The target was a Bacillus protein of the ArsR family of bacterial transcriptional regulators. Its site was largely helical, a stretch of nonpolar side chains interspersed with charged and polar ones.

Target sequence: MNDFHIYEEQADLLRYIAHPVRLQLLQELIRRGGCNVTELCHILKTPQSTTSQHLAKLKSARIVRSINQGTVKTYQVCHEQIHPIINILMNAK

Starting minibinder, 86 residues: MARRRRRLDKAGTLRIIIDRSEDRPEGDEEEAPLWAEILDLAAQALGRLLRGRARDNVEALSARAEPDPENPYAAVVIITIRPRKQ

Predicted complex (target, then binder):
């Protein structure tokens, strides 16, 4: 009973990260320890509106969090399971 | 020591439906086949992370995903599980 609930939770998490732009965002956030939107747009060559929409989705799922430092908002990964999943996915070659 | 008793030697499967219908607004610009492929790779990574983590009566062996043939906004995550070591 309880054994299957955790697997359902982990599988549901995947729907938020199964997107090419979101994977790139998560990889950069992990590699750099956190980024603001301007840095992410530059690195990924994606429009700021698109980047912000993806970050908002990841934030709503509690995969990332934002930290306001004056006029700069920095995003970082905060979900314990995302870091190892991304590492396996991106380093499996 | 383990007793001899009838038990399923086949690994069981857990099928979990993932539906993106309510997350669709940005998905209309995305290719649906690419989403399903990425989901499958992410599920495989999850399966490798879960392997060897014993819980109560079962443990995960692997995971993958496949698209739902009747709903382009859904996929099935398939997790293979086995009874815990005796």
């Amino acid at each position: 009973m309880n054994d299957f609930h955790i697997y359902e939770e982990q599988a549901d998490l995947l729907r938020y990260i199964a997107h090419p732009v979101r994977l790139q965002l998560l990889q950069e956030l992990i590699r750099r320890g956190g980024c603001n939107v301007t840095e992410l747009c530059h690195i990924l060559k994606t429009p700021q509106s698109t980047t912000s929409q993806h970050l908002a989705k990841l934030k709503s799922a509690r995969i990332v969090r934002s930290i306001n430092q004056g006029t700069v908002k920095t995003y970082q990964v905060c979900h314990e399971q995302i870091h190892p999943i991304i590492n396996i996915l991106m380093n499996a070659k | 020591m383990a007793r001899r008793r009838r038990r399923l030697d086949k690994a069981g499967t857990l099928r979990i439906i993932i539906d993106r219908s309510e997350d669709r607004p940005e998905g209309d610009e995305e290719e649906a086949p690419l989403w399903a492929e990425i989901l499958d790779l992410a599920a495989q990574a999850l399966g490798r992370l879960l392997r060897g983590r014993a819980r109560d009566n079962v443990e995960a062996l692997s995971a993958r995903a496949e698209p739902d043939p009747e709903n382009p906004y859904a996929a099935v995550v398939i997790i293979t599980i086995r009874p815990r070591k005796q």

The binder laid its strands against target Phe4, Tyr7 and Ala11, and its helix against a surface that included Leu14, Ala18 and Ile88. All structures and outcomes here were computed predictions, and none was measured in a laboratory. Each variant was compared with its parent, the best design up to that point.

## Variant 1

Binder leucine 39, a helix residue touching target Leu14 and Ala18, was changed to methionine, and valine 58, which grazed Asp3 and Tyr7, to tyrosine. The predicted interaction gained strength, and both mutations were kept. Met39 held the same partners while Tyr58 reached target Phe4. The added aromatic packing may have helped, although neither mutation was tested alone.

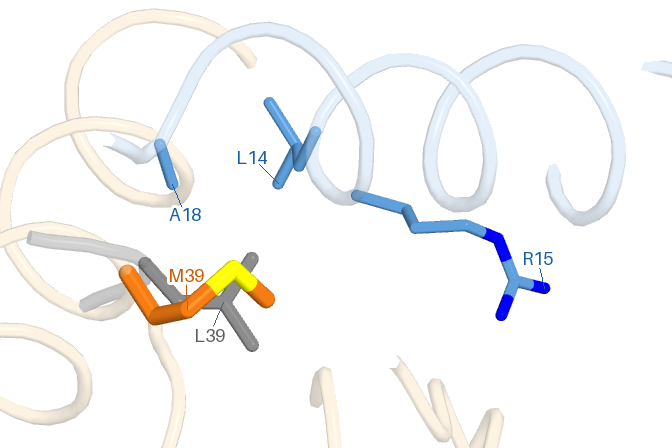
Leucine 39 to methionine, with the old side chain gray, the new one orange, and target Leu14, Arg15 and Ala18 blue. Throughout, dashed lines are the polar contacts of just the one model drawn; the text counts only contacts that most of the models share.

## Variant 2

The binder mutations were glutamate 22 to aspartate, leucine 34 to glycine and arginine 53 to tyrosine. Glu22 had brushed target Lys57 and Arg53 target Gln81, while Leu34 had no stable partner. Judged against the parent, the set conferred greatly diminished predicted binding. The binder could not be placed reliably, perhaps because glycine destabilized its helix.

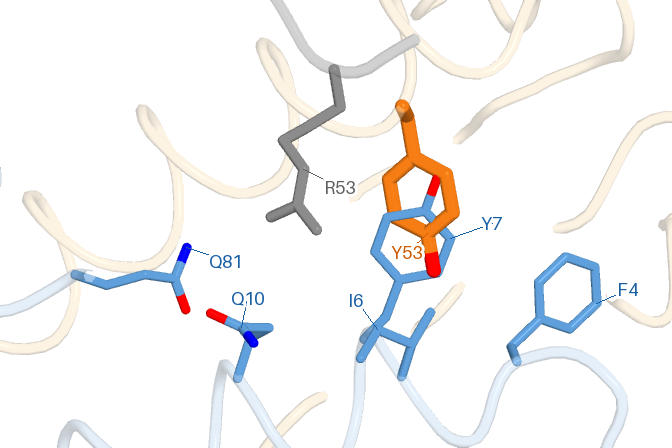
Arginine 53 to tyrosine, overlaid on the parent's pose near target Phe4, Ile6, Tyr7, Gln10 and Gln81.

## Variant 3

This variant changed arginine 20 to leucine, tryptophan 35 to arginine and isoleucine 79 to phenylalanine. Binder Arg20 had skimmed target Arg15 and His19, Trp35 had hydrogen-bonded to the Ala18 backbone, and Ile79 had rested on Tyr7. Modelled binding rose, and the variant became the parent.

Leu20 packed against target Arg15, plausibly relieving repulsion between two arginines. Arg35 bonded to the target backbone at Arg15 and Ala18 and touched His19, despite the nearby positive charge of Arg22. Phe79 spanned target Tyr7 and Ala11. Binder Glu22 and Asp23 gained salt bridges to target Arg15 and Arg22, respectively, although Asp19 lost a backbone hydrogen bond.

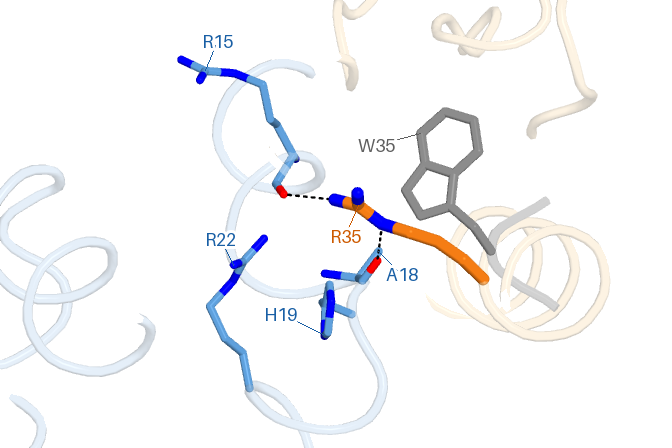
Tryptophan 35 to arginine beside target Arg15, Ala18, His19 and Arg22.

## Variant 4

Leucine 34 was changed to methionine, methionine 39 to glutamine and alanine 60 to aspartate. Binder Leu34 had touched target Pro20, Met39 had covered Leu14 and Ala18, and Ala60 had made a backbone hydrogen bond to Tyr7. The computed interaction suffered badly, and no dependable complex emerged. A polar amide on a nonpolar patch was one likely cost.

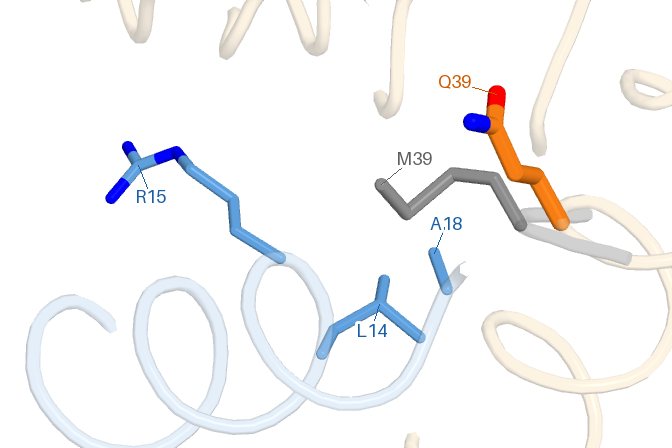
Methionine 39 to glutamine beside target Leu14, Arg15 and Ala18.

## Variant 5

The mutations were glutamate 22 to leucine, leucine 50 to phenylalanine and aspartate 56 to threonine. Binder Glu22 had paired with target Arg15, Leu50 had lain against Gln10, and Asp56 had grazed Asp3 and Ile6. The predicted effect on binding was strongly unfavorable. The pose became uncertain, possibly through loss of the salt bridge or crowding by the new ring.

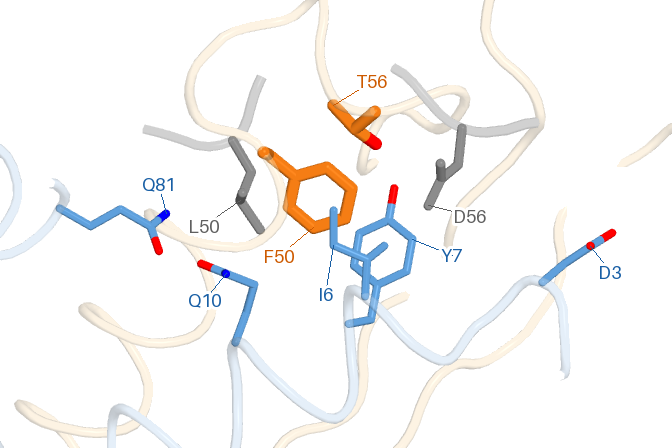
Leucine 50 to phenylalanine and aspartate 56 to threonine, overlaid on the parent's pose near target Asp3, Ile6, Tyr7 and Gln10.

## Variant 6

Binder arginine 6, at the edge of target Phe4, was changed to tyrosine, along with glutamate 22 to alanine and leucine 50 to glutamate, the partners of Arg15 and Gln10. The modelled interaction lost much of its strength and had no settled geometry. Removing a charge pair while putting a charge at a packing position could explain this.

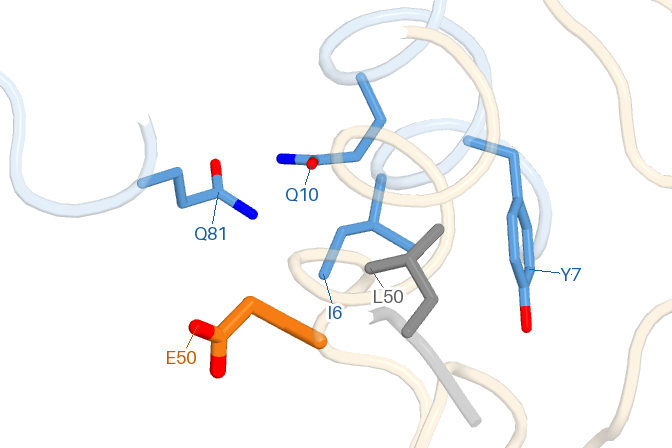
Leucine 50 to glutamate, overlaid on the parent's pose near target Ile6, Tyr7, Gln10 and Gln81.

## Variant 7

Three strand mutations came together: arginine 7 to glutamate, alanine 54 to leucine and phenylalanine 79 to leucine. Binder Arg7 had brushed target Asp3, Ala54 had no lasting contact, and Phe79 had covered Tyr7 and Ala11. Relative to the parent, they conferred diminished predicted binding. Leu79 reached only Tyr7, and binder Leu50 left target Gln10, suggesting looser packing. Neither Glu7 nor Leu54 held a contact.

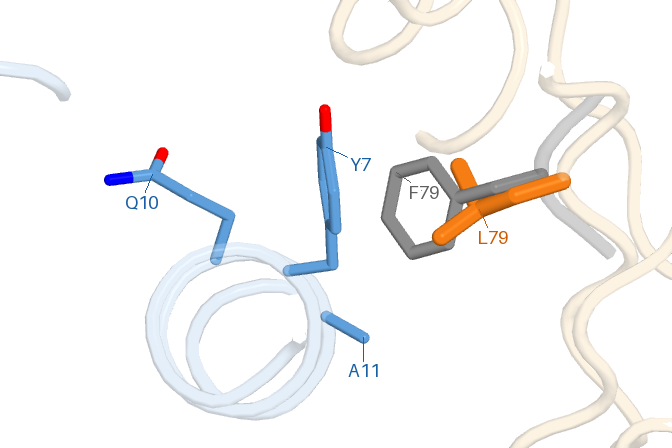
Phenylalanine 79 to leucine beside target Tyr7, Gln10 and Ala11.

## Variant 8

Binder glutamate 22 and arginine 35 were both changed to proline. The first had formed a salt bridge with target Arg15, and the second had bonded to the backbone of Arg15 and Ala18. Computed binding dropped steeply, leaving no credible pose. Proline could supply neither interaction and probably distorted the helix at position 35.

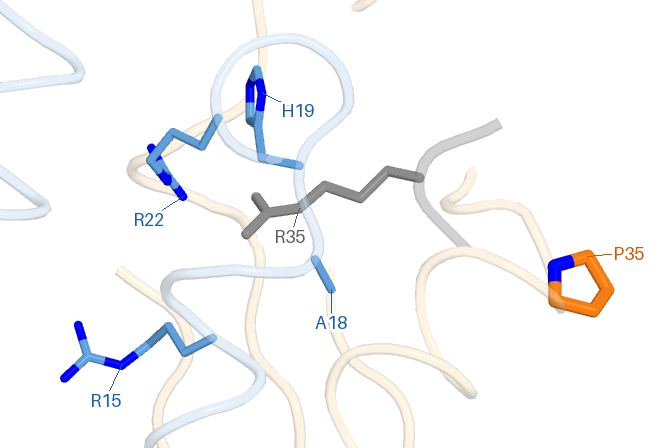
Arginine 35 to proline, overlaid on the parent's pose near target Arg15, Ala18, His19 and Arg22.

## Variant 9

Leucine 49 was changed to lysine and asparagine 57 to tyrosine. From the binder helix, Leu49 had met target Gln81, Pro84 and Ile85, while loop residue Asn57 scarcely reached Asp3. The predicted interaction suffered severely, with no reliable placement. Burying lysine's charge against proline and isoleucine would probably have been costly.

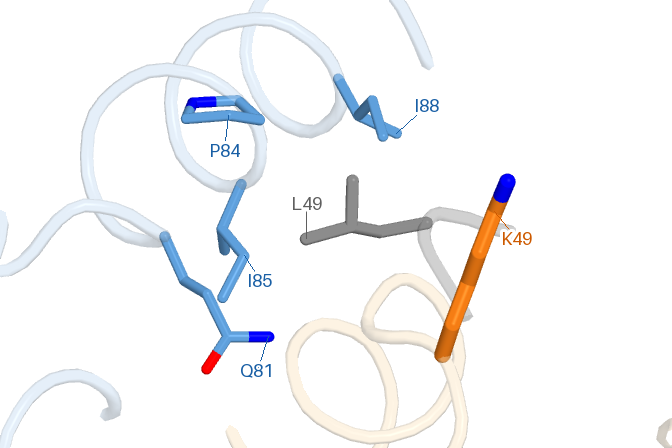
Leucine 49 to lysine, overlaid on the parent's pose near target Gln81, Pro84, Ile85 and Ile88.

## Variant 10

This variant combined leucine 46 to tyrosine, aspartate 56 to tyrosine and phenylalanine 79 to alanine. Binder Leu46 had contacted target Gln10 and Leu14, Asp56 had skimmed Asp3 and Ile6, and Phe79 had covered Tyr7 and Ala11. The prediction for binding was highly unfavorable, and the complex was poorly defined. Tyr46 may have crowded the interface while Ala79 left a cavity.

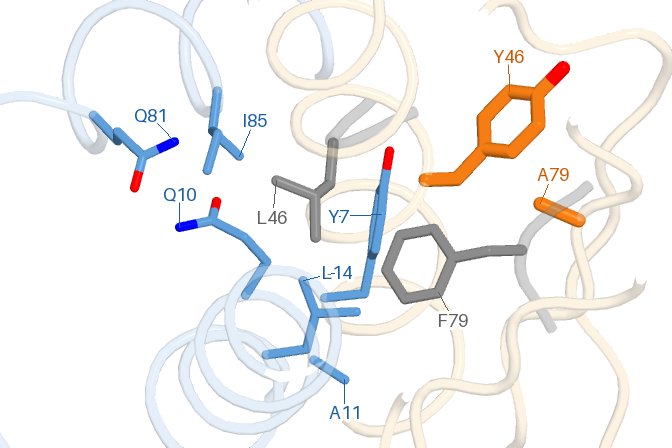
Leucine 46 to tyrosine and phenylalanine 79 to alanine, overlaid on the parent's pose near target Tyr7, Gln10, Ala11 and Leu14.

## Variant 11

The mutations were isoleucine 18 to leucine, alanine 36 to isoleucine and isoleucine 81 to leucine. On the binder strands, Ile18 had touched target Ala11 and Arg15, and Ile81 had touched Phe4 and Tyr7. Ala36 had no regular partner. The modelled interaction gained strength, and all three were carried forward.

Both leucines kept the earlier contacts, and Ile36 made none. Binder Asp23 gained contacts with target Tyr16 and Arg22 but lost its bridge to Lys57, and Pro25 met Gln53. A subtle change of fit was plausible, but contacts at the mutated positions did not explain the gain.

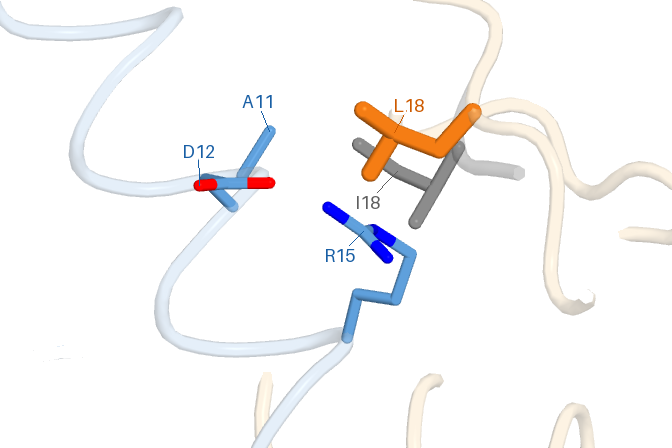
Isoleucine 18 to leucine beside target Ala11, Asp12 and Arg15.

## Variant 12

Glutamate 22 was changed to glutamine, isoleucine 38 to phenylalanine and leucine 81 to tyrosine. Binder Glu22 had paired with target Arg15, Ile38 had nestled among Ala18, His19, Pro20 and Leu23, and Leu81 had bridged Phe4 and Tyr7. Against the parent, the set conferred much weaker predicted binding. Neutral Gln22 lost the salt bridge, Phe38 lost His19 and Tyr81 lost Tyr7, suggesting that the rings fitted less well than the branched chains.

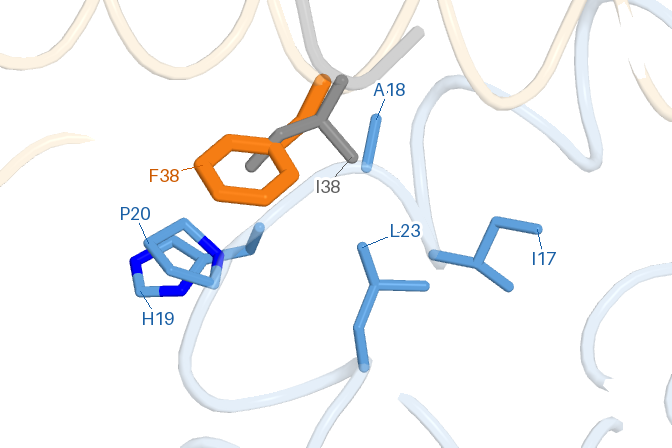
Isoleucine 38 to phenylalanine beside target Ile17, Ala18, His19, Pro20 and Leu23.

## Variant 13

The binder mutations were methionine 1 to serine, aspartate 19 to proline and glutamine 44 to arginine. Only Asp19 had made even light contact, with target Arg15. Expected binding fell sharply, and no trustworthy pose remained. Proline, lacking a backbone amide hydrogen, may have disrupted the strand that carried binder Ile16 and Leu18.

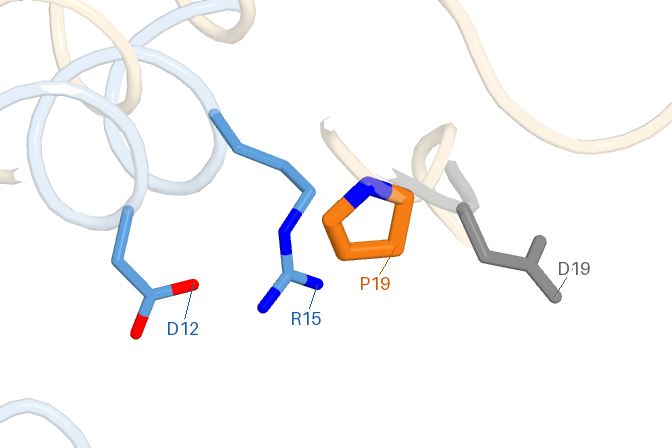
Aspartate 19 to proline, overlaid on the parent's pose near target Asp12 and Arg15.

## Variant 14

This variant changed glutamate 30 to lysine, alanine 42 to valine and leucine 81 to tyrosine. Binder Glu30 had touched target His19 and Pro20, Ala42 had met Ile17, and Leu81 had lain on Phe4 and Tyr7. The computed interaction suffered.

Val42 added target Leu14, Ala18 and Leu23, but Lys30 disengaged and Tyr81 again missed Tyr7. Binder Glu22 and Asp23 also lost their salt bridges to target Arg15. These losses apparently outweighed the extra packing.

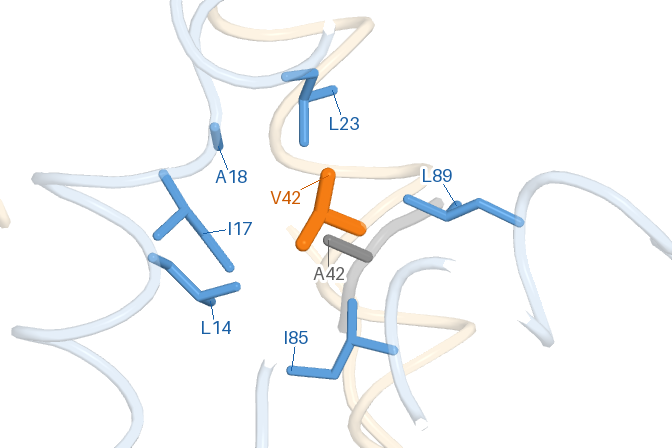
Alanine 42 to valine beside target Leu14, Ile17, Ala18 and Leu23.

## Variant 15

Binder arginine 3, a loop residue without a stable partner, was changed to alanine, and aspartate 19, which grazed target Arg15, to proline. The predicted effect was very unfavorable, with no well-defined complex. The parallel with variant 13 strengthened the suspicion that proline disturbed this strand.

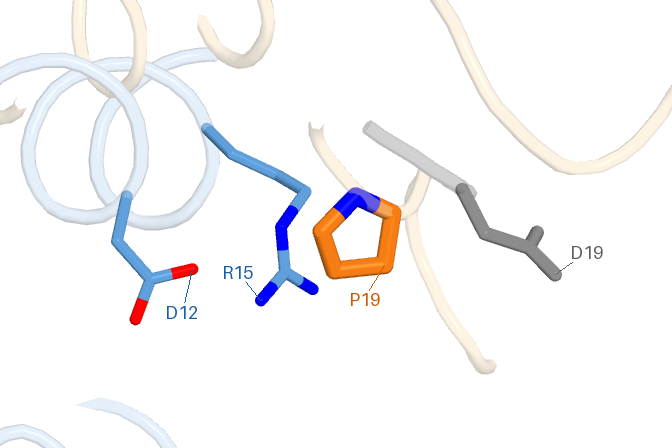
Aspartate 19 to proline near target Asp12 and Arg15, superimposed on the parent's pose.

## Variant 16

The mutations were arginine 6 to valine, arginine 55 to methionine and aspartate 56 to alanine. Binder Arg6 had touched target Phe4 and formed a salt bridge with Glu8, Arg55 had rested on Ile6, and Asp56 had brushed Asp3 and Ile6. The modelled interaction gained strength over the parent, and the mutations were kept.

Val6 gave up the salt bridge but still touched Glu8, Met55 covered both Ile6 and Tyr7, and binder Arg5 paired with target Asp12. Broader nonpolar packing and removal of a negative charge near target Asp3 may both have contributed.

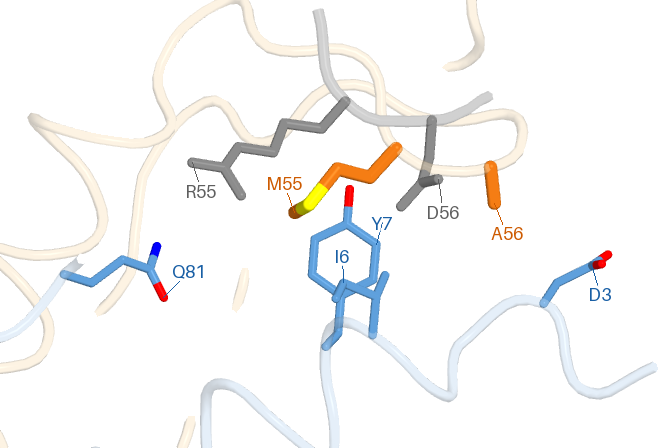
Arginine 55 to methionine and aspartate 56 to alanine beside target Asp3, Ile6, Tyr7 and Gln81.

## Variant 17

On the binder strands, threonine 13 was changed to isoleucine, aspartate 19 to proline and alanine 54 to valine. Only Asp19 had reached the target, lightly at Arg15. Compared with the parent, the set conferred far weaker predicted binding, and the pose was unresolved. All three Pro19 variants fared alike with different companions, which implicated the proline without isolating it.

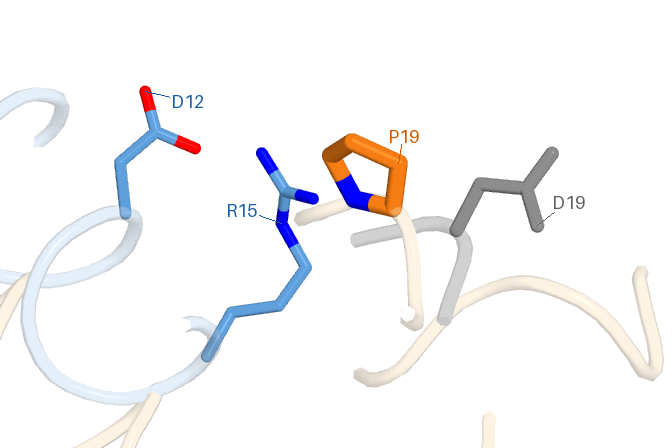
Aspartate 19 to proline, placed on the parent's pose beside target Asp12 and Arg15.

## The resulting design

Variant 16 was the best design, with a confidently modelled interface and predicted binding far better than at the start.

Final sequence: MARRRVRLDKAGTLRIILDLSEDRPEGDEEEAPLRIEIMDLAAQALGRLLRGRAMANYEALSARAEPDPENPYAAVVIFTLRPRKQ

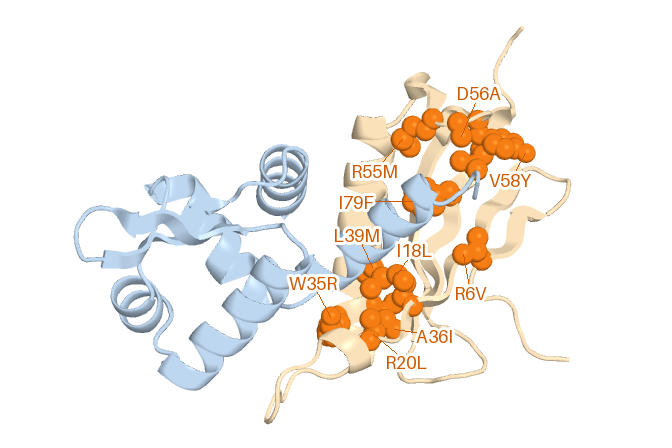
The final complex, with the target pale blue, the binder pale orange and side chains that differ from the start as orange spheres.

The predictions favored a broad nonpolar face on the binder. Strand residues Leu14, Ile16, Leu18, Met55, Tyr58, Val77, Phe79 and Leu81 together covered target Phe4, Ile6, Tyr7 and Ala11, and the better designs had aromatic rings at 58 and 79 but an aliphatic chain at 81. On the helix, nonpolar Ile38, Met39, Leu46 and Leu49 covered target Leu14, Ala18, Pro20, Ile85 and Ile88. Beside this face, the predictions favored acidic residues at binder positions 22 and 23 for target Arg15 and Arg22, and a hydrogen-bond donor at 35 for the target backbone.

They disfavored variants with proline at binder position 19 or 35, glycine at 34, polar or charged residues at 39, 49 or 50, aromatic rings at 38, 46, 50 or 81, a smaller residue at 79, or any tested replacement of Glu22. Because mutations always came in groups, each of these preferences remained an inference.